User: The target is the Holliday junction resolvase RecU from Spiroplasma: MHLPNNRGMFLETLLNYTIQKYFDHNIGLFFKRVVNIIPLEKNQHIITKSYFKEKTGCDYYGLYQGHYIEFEAKETNQQKFNLNNIKAHQLKQLALVKKHHGISFIIIYFHYYDRYFILSYQKLTEWIKLIPTKQIPVSFFEENGYELFLTLPNFLDFKPVLNQLINCI

The starting design is an 81-residue minibinder: MPRTERETELGKFLFRLLVSLDNGEVDEDEGLEALDDFARENGYSAEEVEDVARDYFPGTDEAVRQLQAVVRRFAREARAR

Folding the sequences together gives this model.
Amino acid sequence: MHLPNNRGMFLETLLNYTIQKYFDHNIGLFFKRVVNIIPLEKNQHIITKSYFKEKTGCDYYGLYQGHYIEFEAKETNQQKFNLNNIKAHQLKQLALVKKHHGISFIIIYFHYYDRYFILSYQKLTEWIKLIPTKQIPVSFFEENGYELFLTLPNFLDFKPVLNQLINCI
Amino acid sequence: MPRTERETELGKFLFRLLVSLDNGEVDEDEGLEALDDFARENGYSAEEVEDVARDYFPGTDEAVRQLQAVVRRFAREARAR
């Protein structure tokens, strides 16, 4: 019996293990953004009614060698990445991080190719400005991004790409 | 394949198994069958599987506990053969 492809949550679970390894070995301090709630009613130590605060920011953020890092992680089953999978508030956040001299990017997992890429916010905006289609082919990630590889002990080790992005500031 | 690459391929499989168990895509019996097939097809010993699972998947959360339960059953059955 062979395992299924784990569609939908594979990259997020993988990154959570990677950032835990970075924490455990003092490589960098990264977090998955939590959903904020506003409590309306409590009974002792239990919230009995609440609502979700409007989401801001990308799913992952951290501090690496004094640099603020923020990124979004996306997966696709298609041969091209659909820009509509990135929400408007996420694009705005990536832009703000870059404006404030942080490092902002997306990580994409293409299930069809079994390949992982980082694409900087700057390179993403070059596509948005110059190319009318919202379907980004894997070749753009190959030519303009950084490929990541699953390896031990850090799983999806993106530290080397952070070092390169820092050098480009 | 160098030893590090061999451990990496095993680690990739165990990670996919962890996700499959956690997402309910396979149960423990299906997971055990998949692990047994993978280990046999690629020549991994019970000790190798136990070592990678212990070293790279530590913790007490439910997903890790499910993975470790499958690995323990695998190793027990492999040693009984």
């Amino acid at each position: 019996m062979h395992l299924p492809n784990n569609r939908g949550m594979f990259l997020e679970t993988l990154l959570n293990y990677t950032i835990q390894k970075y924490f455990d070995h003092n490589i960098g301090l990264f977090f998955k953004r939590v959903v904020n709630i506003i409590p309306l009613e409590k009974n002792q130590h239990i919230i009995t009614k609440s609502y979700f605060k409007e989401k801001t920011g990308c799913d992952y953020y951290g501090l690496y060698q004094g640099h603020y890092i923020e990124f979004e992680a996306k997966e696709t089953n298609q041969q091209k990445f659909n820009l509509n999978n990135i929400k408007a508030h996420q694009l705005k956040q990536l832009a703000l991080v870059k404006k404030h001299h942080g490092i902002s990017f997306i990580i994409i997992y293409f299930h069809y190719y079994d390949r992982y890429f980082i694409l900087s916010y700057q390179k993403l905006t070059e596509w948005i400005k110059l190319i009318p289609t919202k379907q980004i082919p894997v070749s753009f990630f190959e030519e303009n991004g950084y490929e990541l590889f699953l390896t031990l002990p850090n799983f999806l080790d993106f530290k080397p790409v952070l070092n390169q992005l820092i050098n480009c500031i | 394949m160098p030893r590090t690459e061999r451990e990496t391929e095993l680690g990739k499989f165990l990670f996919r198994l962890l996700v499959s168990l956690d997402n309910g895509e396979v149960d423990e019996d299906e997971g055990l069958e998949a692990l047994d097939d993978f280990a046999r097809e690629n020549g991994y010993s019970a000790e190798e599987v136990e070592d990678v699972a212990r070293d790279y998947f530590p913790g007490t959360d439910e997903a890790v506990r499910q993975l470790q339960a499958v690995v323990r059953r695998f190793a027990r059955e492999a040693r009984a053969r």

Where do they meet?

Model: The binder's first helix lies against the target's helical Phe10, Thr13, Leu14 and Tyr17 and two loop stretches, Met1 to Asn6 and Leu150 to Phe155. Its second helix meets the former stretch, and its Tyr56 and Phe57 the latter. Every structure and outcome here is a computed prediction, not a laboratory measurement.

User: Each mutant faces the incumbent, the best design so far. True or false: the R3P, T8Q, S20H mutant and the start bind about equally.

Model: False; predicted binding is far better, and it becomes the incumbent. Pro3 in the binder's opening loop and Gln8 in its first helix reach target Leu152, with Gln8 hydrogen-bonding to the backbone. Further along, His20 trades serine's bond to target Asn6 for one to the Pro4 backbone, and rests against Leu3 and Pro4. This mutant cannot separate their contributions.

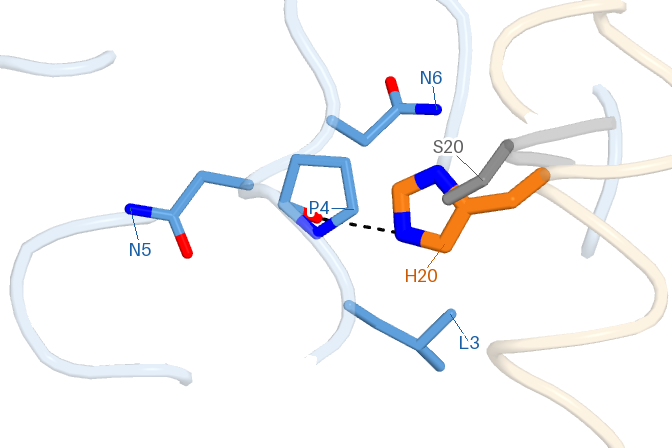
S20H beside target Leu3 to Asn6, with the old side chain gray, the new one orange and target residues blue. Each close-up shows one of several predicted models, with close polar atoms joined by dashes; the text goes by what most predictions agree on, which may be fewer bonds.

User: Would E30F make a stronger or weaker binder?

Model: Neither; the prediction is comparable, so the incumbent stays. Glutamate in the second helix touches target Met1, while phenylalanine also covers Leu3 and Pro4, without evident benefit.

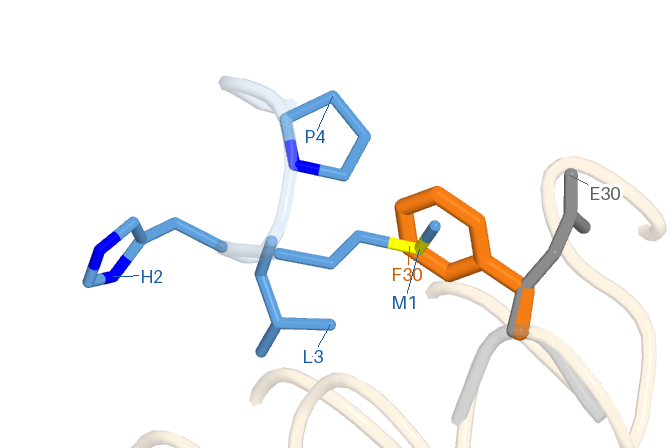
E30F beside target Met1 to Pro4.

User: Consider P3R. Does it raise, lower or preserve binding?

Model: It preserves predicted binding. Restoring arginine removes this loop position's contact with target Leu152, which therefore seems dispensable. The incumbent keeps proline.

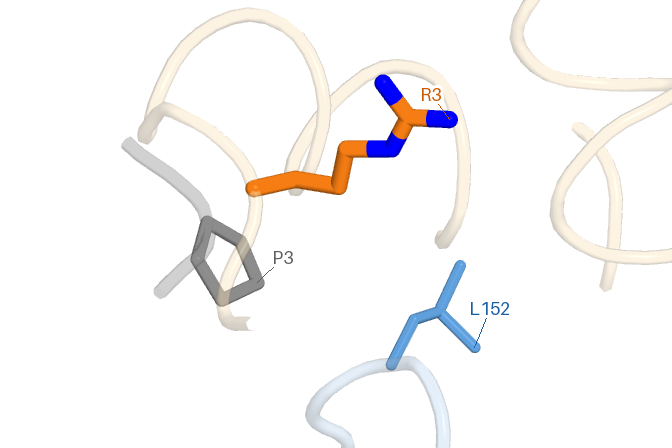
P3R with target Leu152.

User: Would L18F hurt the binder's grip?

Model: Yes, it is expected to weaken it. Leucine in the first helix leans on target Tyr17. Phenylalanine also reaches target Phe155, but binder Phe15 loses target Tyr17, and binder Phe57 loses target Leu152. The larger ring may crowd its neighbours.

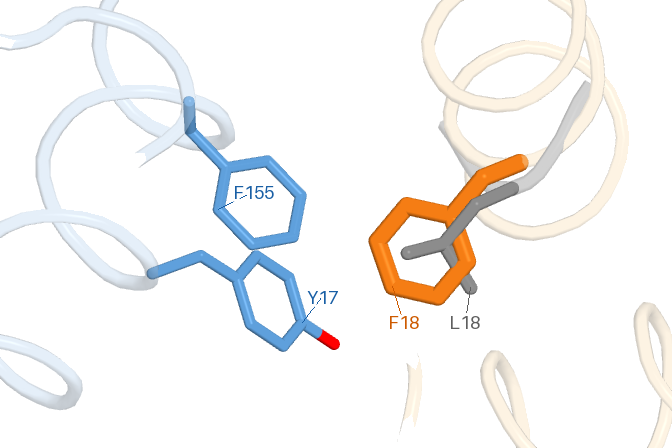
L18F with target Tyr17 and Phe155.

User: Pick the word for L18P: stronger or weaker?

Model: Weaker, by a large predicted margin. Proline only grazes target Tyr17, where leucine sits snugly, and other contacts along the first helix shift. Lacking a backbone amide hydrogen, proline probably distorts that helix. The binder keeps Leu18.

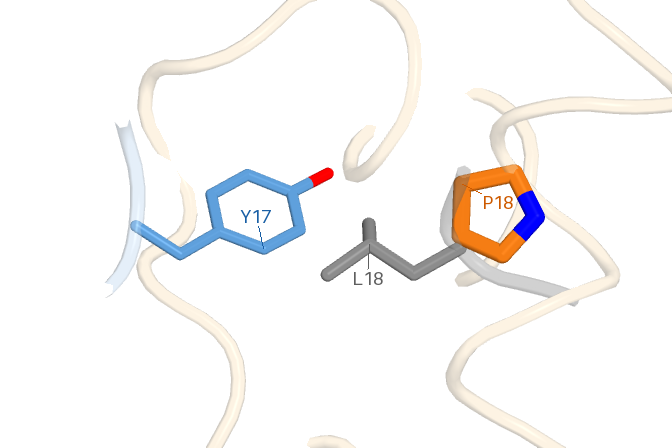
L18P with target Tyr17.

User: The Q8T mutant and the incumbent bind about equally. True or false?

Model: True, as modelled. Threonine retains target Thr151 but gives up glutamine's packing and backbone hydrogen bond with Leu152. Binder Gln8 stays. Since either it or Pro3 can revert harmlessly, binder His20 may explain the earlier gain, though no mutant tests it alone.

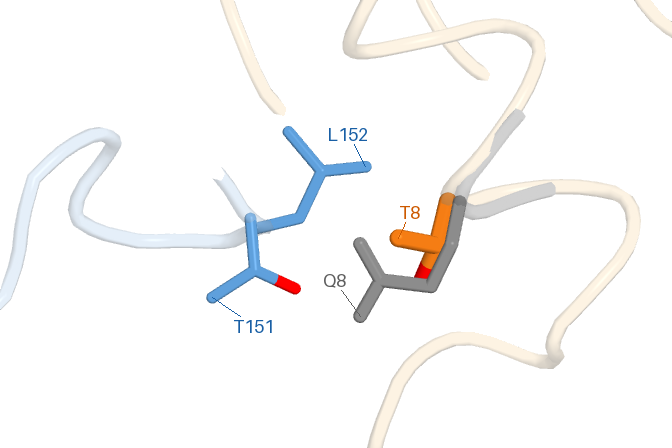
Q8T with target Thr151 and Leu152.

User: With L17M, would you call the binder stronger or weaker?

Model: Neither; computed binding is much as before, and leucine stays. Both side chains reach target Leu3 from the first helix, suggesting that either hydrophobic shape serves.

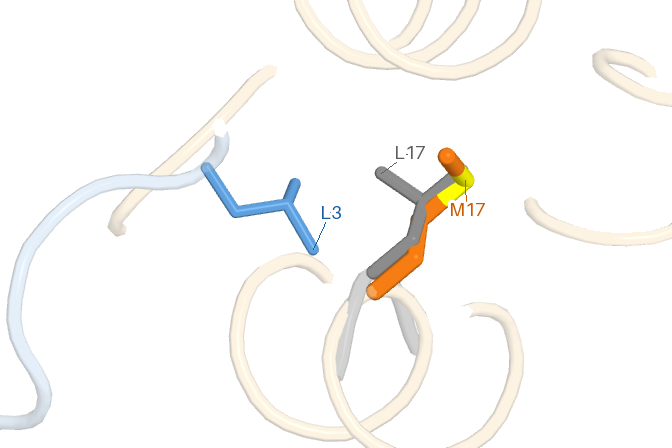
L17M with target Leu3.

User: Take D61Q. Does binding rise, fall or hold?

Model: It rises in the prediction, making this the new incumbent. Aspartate in this binder loop hydrogen-bonds to target Tyr17, whereas glutamine has no lasting target contact. The contacts do not explain the gain, though removing a negative charge might matter.

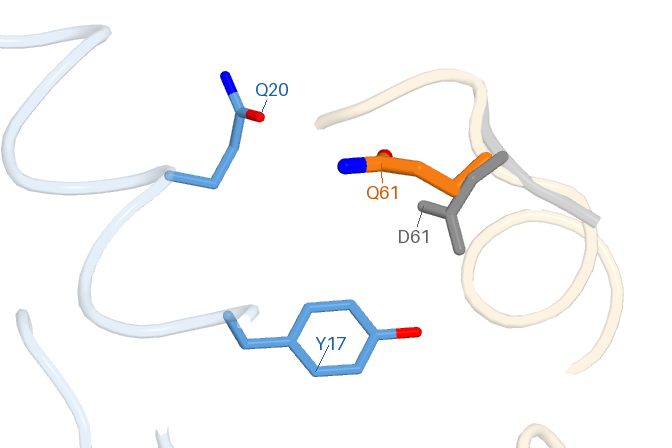
D61Q with target Tyr17 and Gln20.

User: Would G11A loosen the binder's hold?

Model: Yes, predicted binding drops sharply, so glycine stays. In the first helix, glycine just brushes target Leu152. Alanine presses against that leucine, while binder Phe57 loses touch with it. Despite new contacts elsewhere, even a methyl group may be too much for this space.

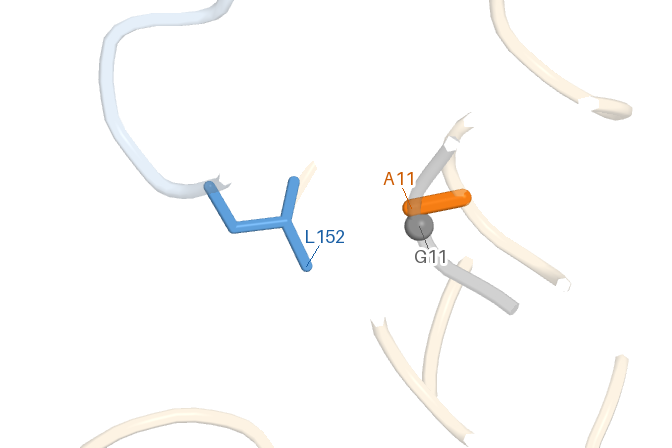
G11A with target Leu152.

User: Which word fits N23Q, stronger or weaker?

Model: Weaker, as computed, so asparagine stays. Late in the first helix, it both hydrogen-bonds to and nestles against target Thr13. Glutamine keeps only the bond, so its extra methylene may spoil the close fit.

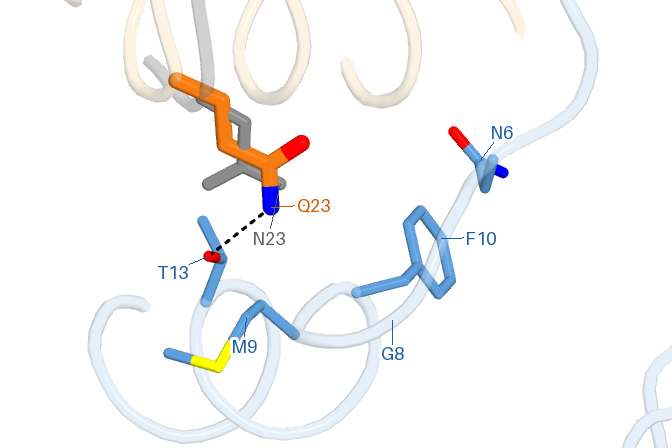
N23Q with target Asn6, Met9, Phe10 and Thr13.

User: Claim: E33A leaves binding about equal to the incumbent's. True or false?

Model: True, according to the prediction. Glutamate in the second helix lies against target Met1, which alanine scarcely reaches, so that contact seems to matter little. The incumbent is unchanged.

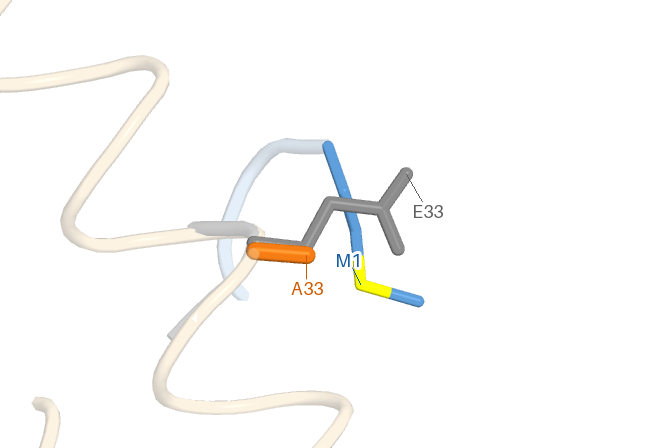
E33A with target Met1.

User: If Q8N, D22W and F57M come together, is the result stronger or weaker?

Model: Far weaker in the model, and none is kept. Binder Asn8 hydrogen-bonds to target Thr151 and the Leu152 backbone but loses glutamine's packing against Leu152. In the first helix, Trp22 forfeits aspartate's contacts with target Thr13 and Tyr17, including a hydrogen bond to the tyrosine. Met57, in a binder loop, only skims target Leu152 and Phe155, where phenylalanine fits closely. Any of these losses could contribute.

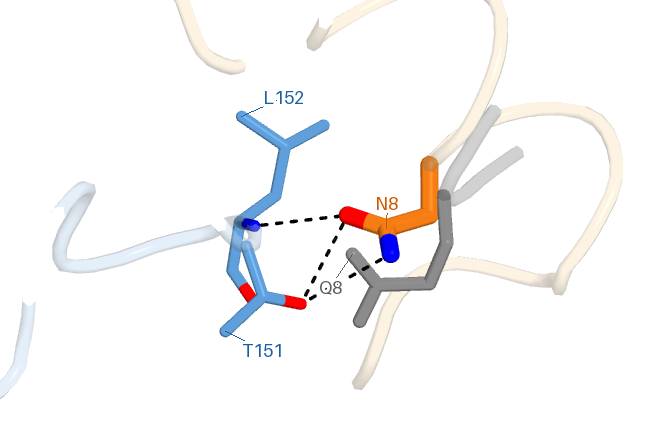
Q8N with target Thr151 and Leu152.

User: Consider Q8M, E30M and F57Y together. Do they raise, lower or preserve binding?

Model: They lower predicted binding greatly, and the incumbent stands. Binder Met8 keeps glutamine's packing, but its side chain cannot make the hydrogen bond to target Leu152. Binder Met30 still meets target Met1, while binder Tyr57 retains target Phe155 and loses Leu152. The cost cannot be assigned to one substitution.

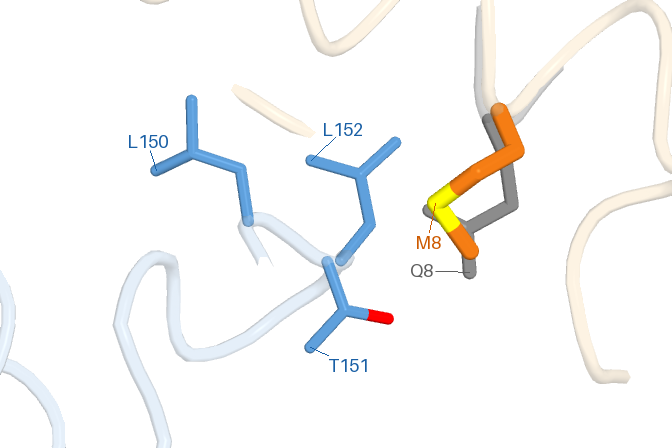
Q8M with target Leu150, Thr151 and Leu152.

User: Would combining P3A, E33R and F57Y hurt the grip?

Model: Yes, weaker binding is expected, so none carries forward. All three positions keep their target partners: Leu152 for alanine, Met1 for arginine, and Leu152 and Phe155 for tyrosine. The contacts leave this unexplained. F57Y appears in two weaker mutants, but never alone.

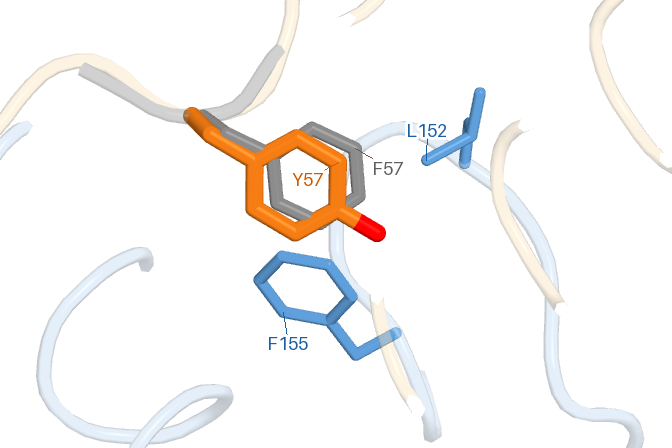
F57Y with target Leu152 and Phe155.

User: Choose a word for E25R: stronger or weaker?

Model: Neither; modelled binding is about equal, and glutamate stays. This binder loop position moves from target Asn6 to Arg7, adding a hydrogen bond to its backbone. It appears to tolerate either charge.

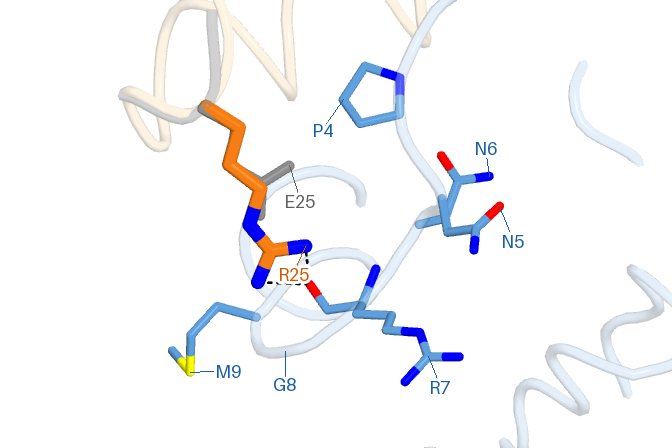
E25R beside target Pro4 to Met9.

User: The F15I mutant binds about as well as the incumbent. True or false?

Model: False; it is predicted to bind far better and becomes the incumbent. Phenylalanine in the middle of the first helix touches target Leu14, Tyr17, Leu150 and Phe155. Isoleucine keeps Leu150 and Phe155, while binder Leu18 gains target Phe155. The smaller, branched side chain may let the helix settle more comfortably into this hydrophobic patch.

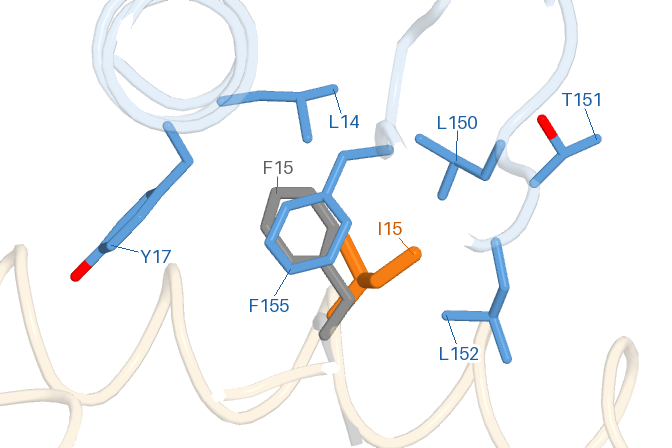
F15I with target Leu14, Tyr17, Leu150 and Phe155.

User: Which design is best overall?

Model: The one carrying R3P, T8Q, F15I, S20H and D61Q, predicted to bind far better than the start, with a confidently modelled interface: MPPTEREQELGKFLIRLLVHLDNGEVDEDEGLEALDDFARENGYSAEEVEDVARDYFPGTQEAVRQLQAVVRRFAREARAR

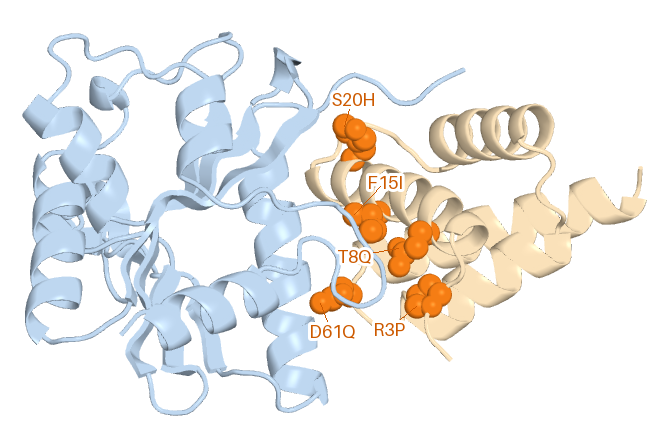
The final complex, with the target pale blue, the binder pale orange and side chains that differ from the start as orange spheres.

User: What does this target want from a binder?

Model: The predictions favor a first helix with modestly sized hydrophobic side chains: Ile15, Leu18 and Val19 against the target patch of Phe10, Leu14, Tyr17, Leu150 and Phe155. Binder Gly11 apparently leaves room for target Leu152.

Alongside, the favored design has binder His20 on target Leu3, Pro4 and Asn6, and short, polar binder Asn23 on target Thr13. It retains binder Asp22 against target Tyr17 and binder Phe57 against target Leu152 and Phe155, though support for binder positions 20, 22 and 57 comes from combined substitutions. Neutral glutamine is preferred to aspartate at binder position 61, while positions 3, 8, 17, 25, 30 and 33 tolerate the single substitutions tried.

The predictions discourage alanine at binder position 11, phenylalanine at 15 or 18, proline at 18 and a longer amide at 23. They appear to reward a close fit more than added contacts.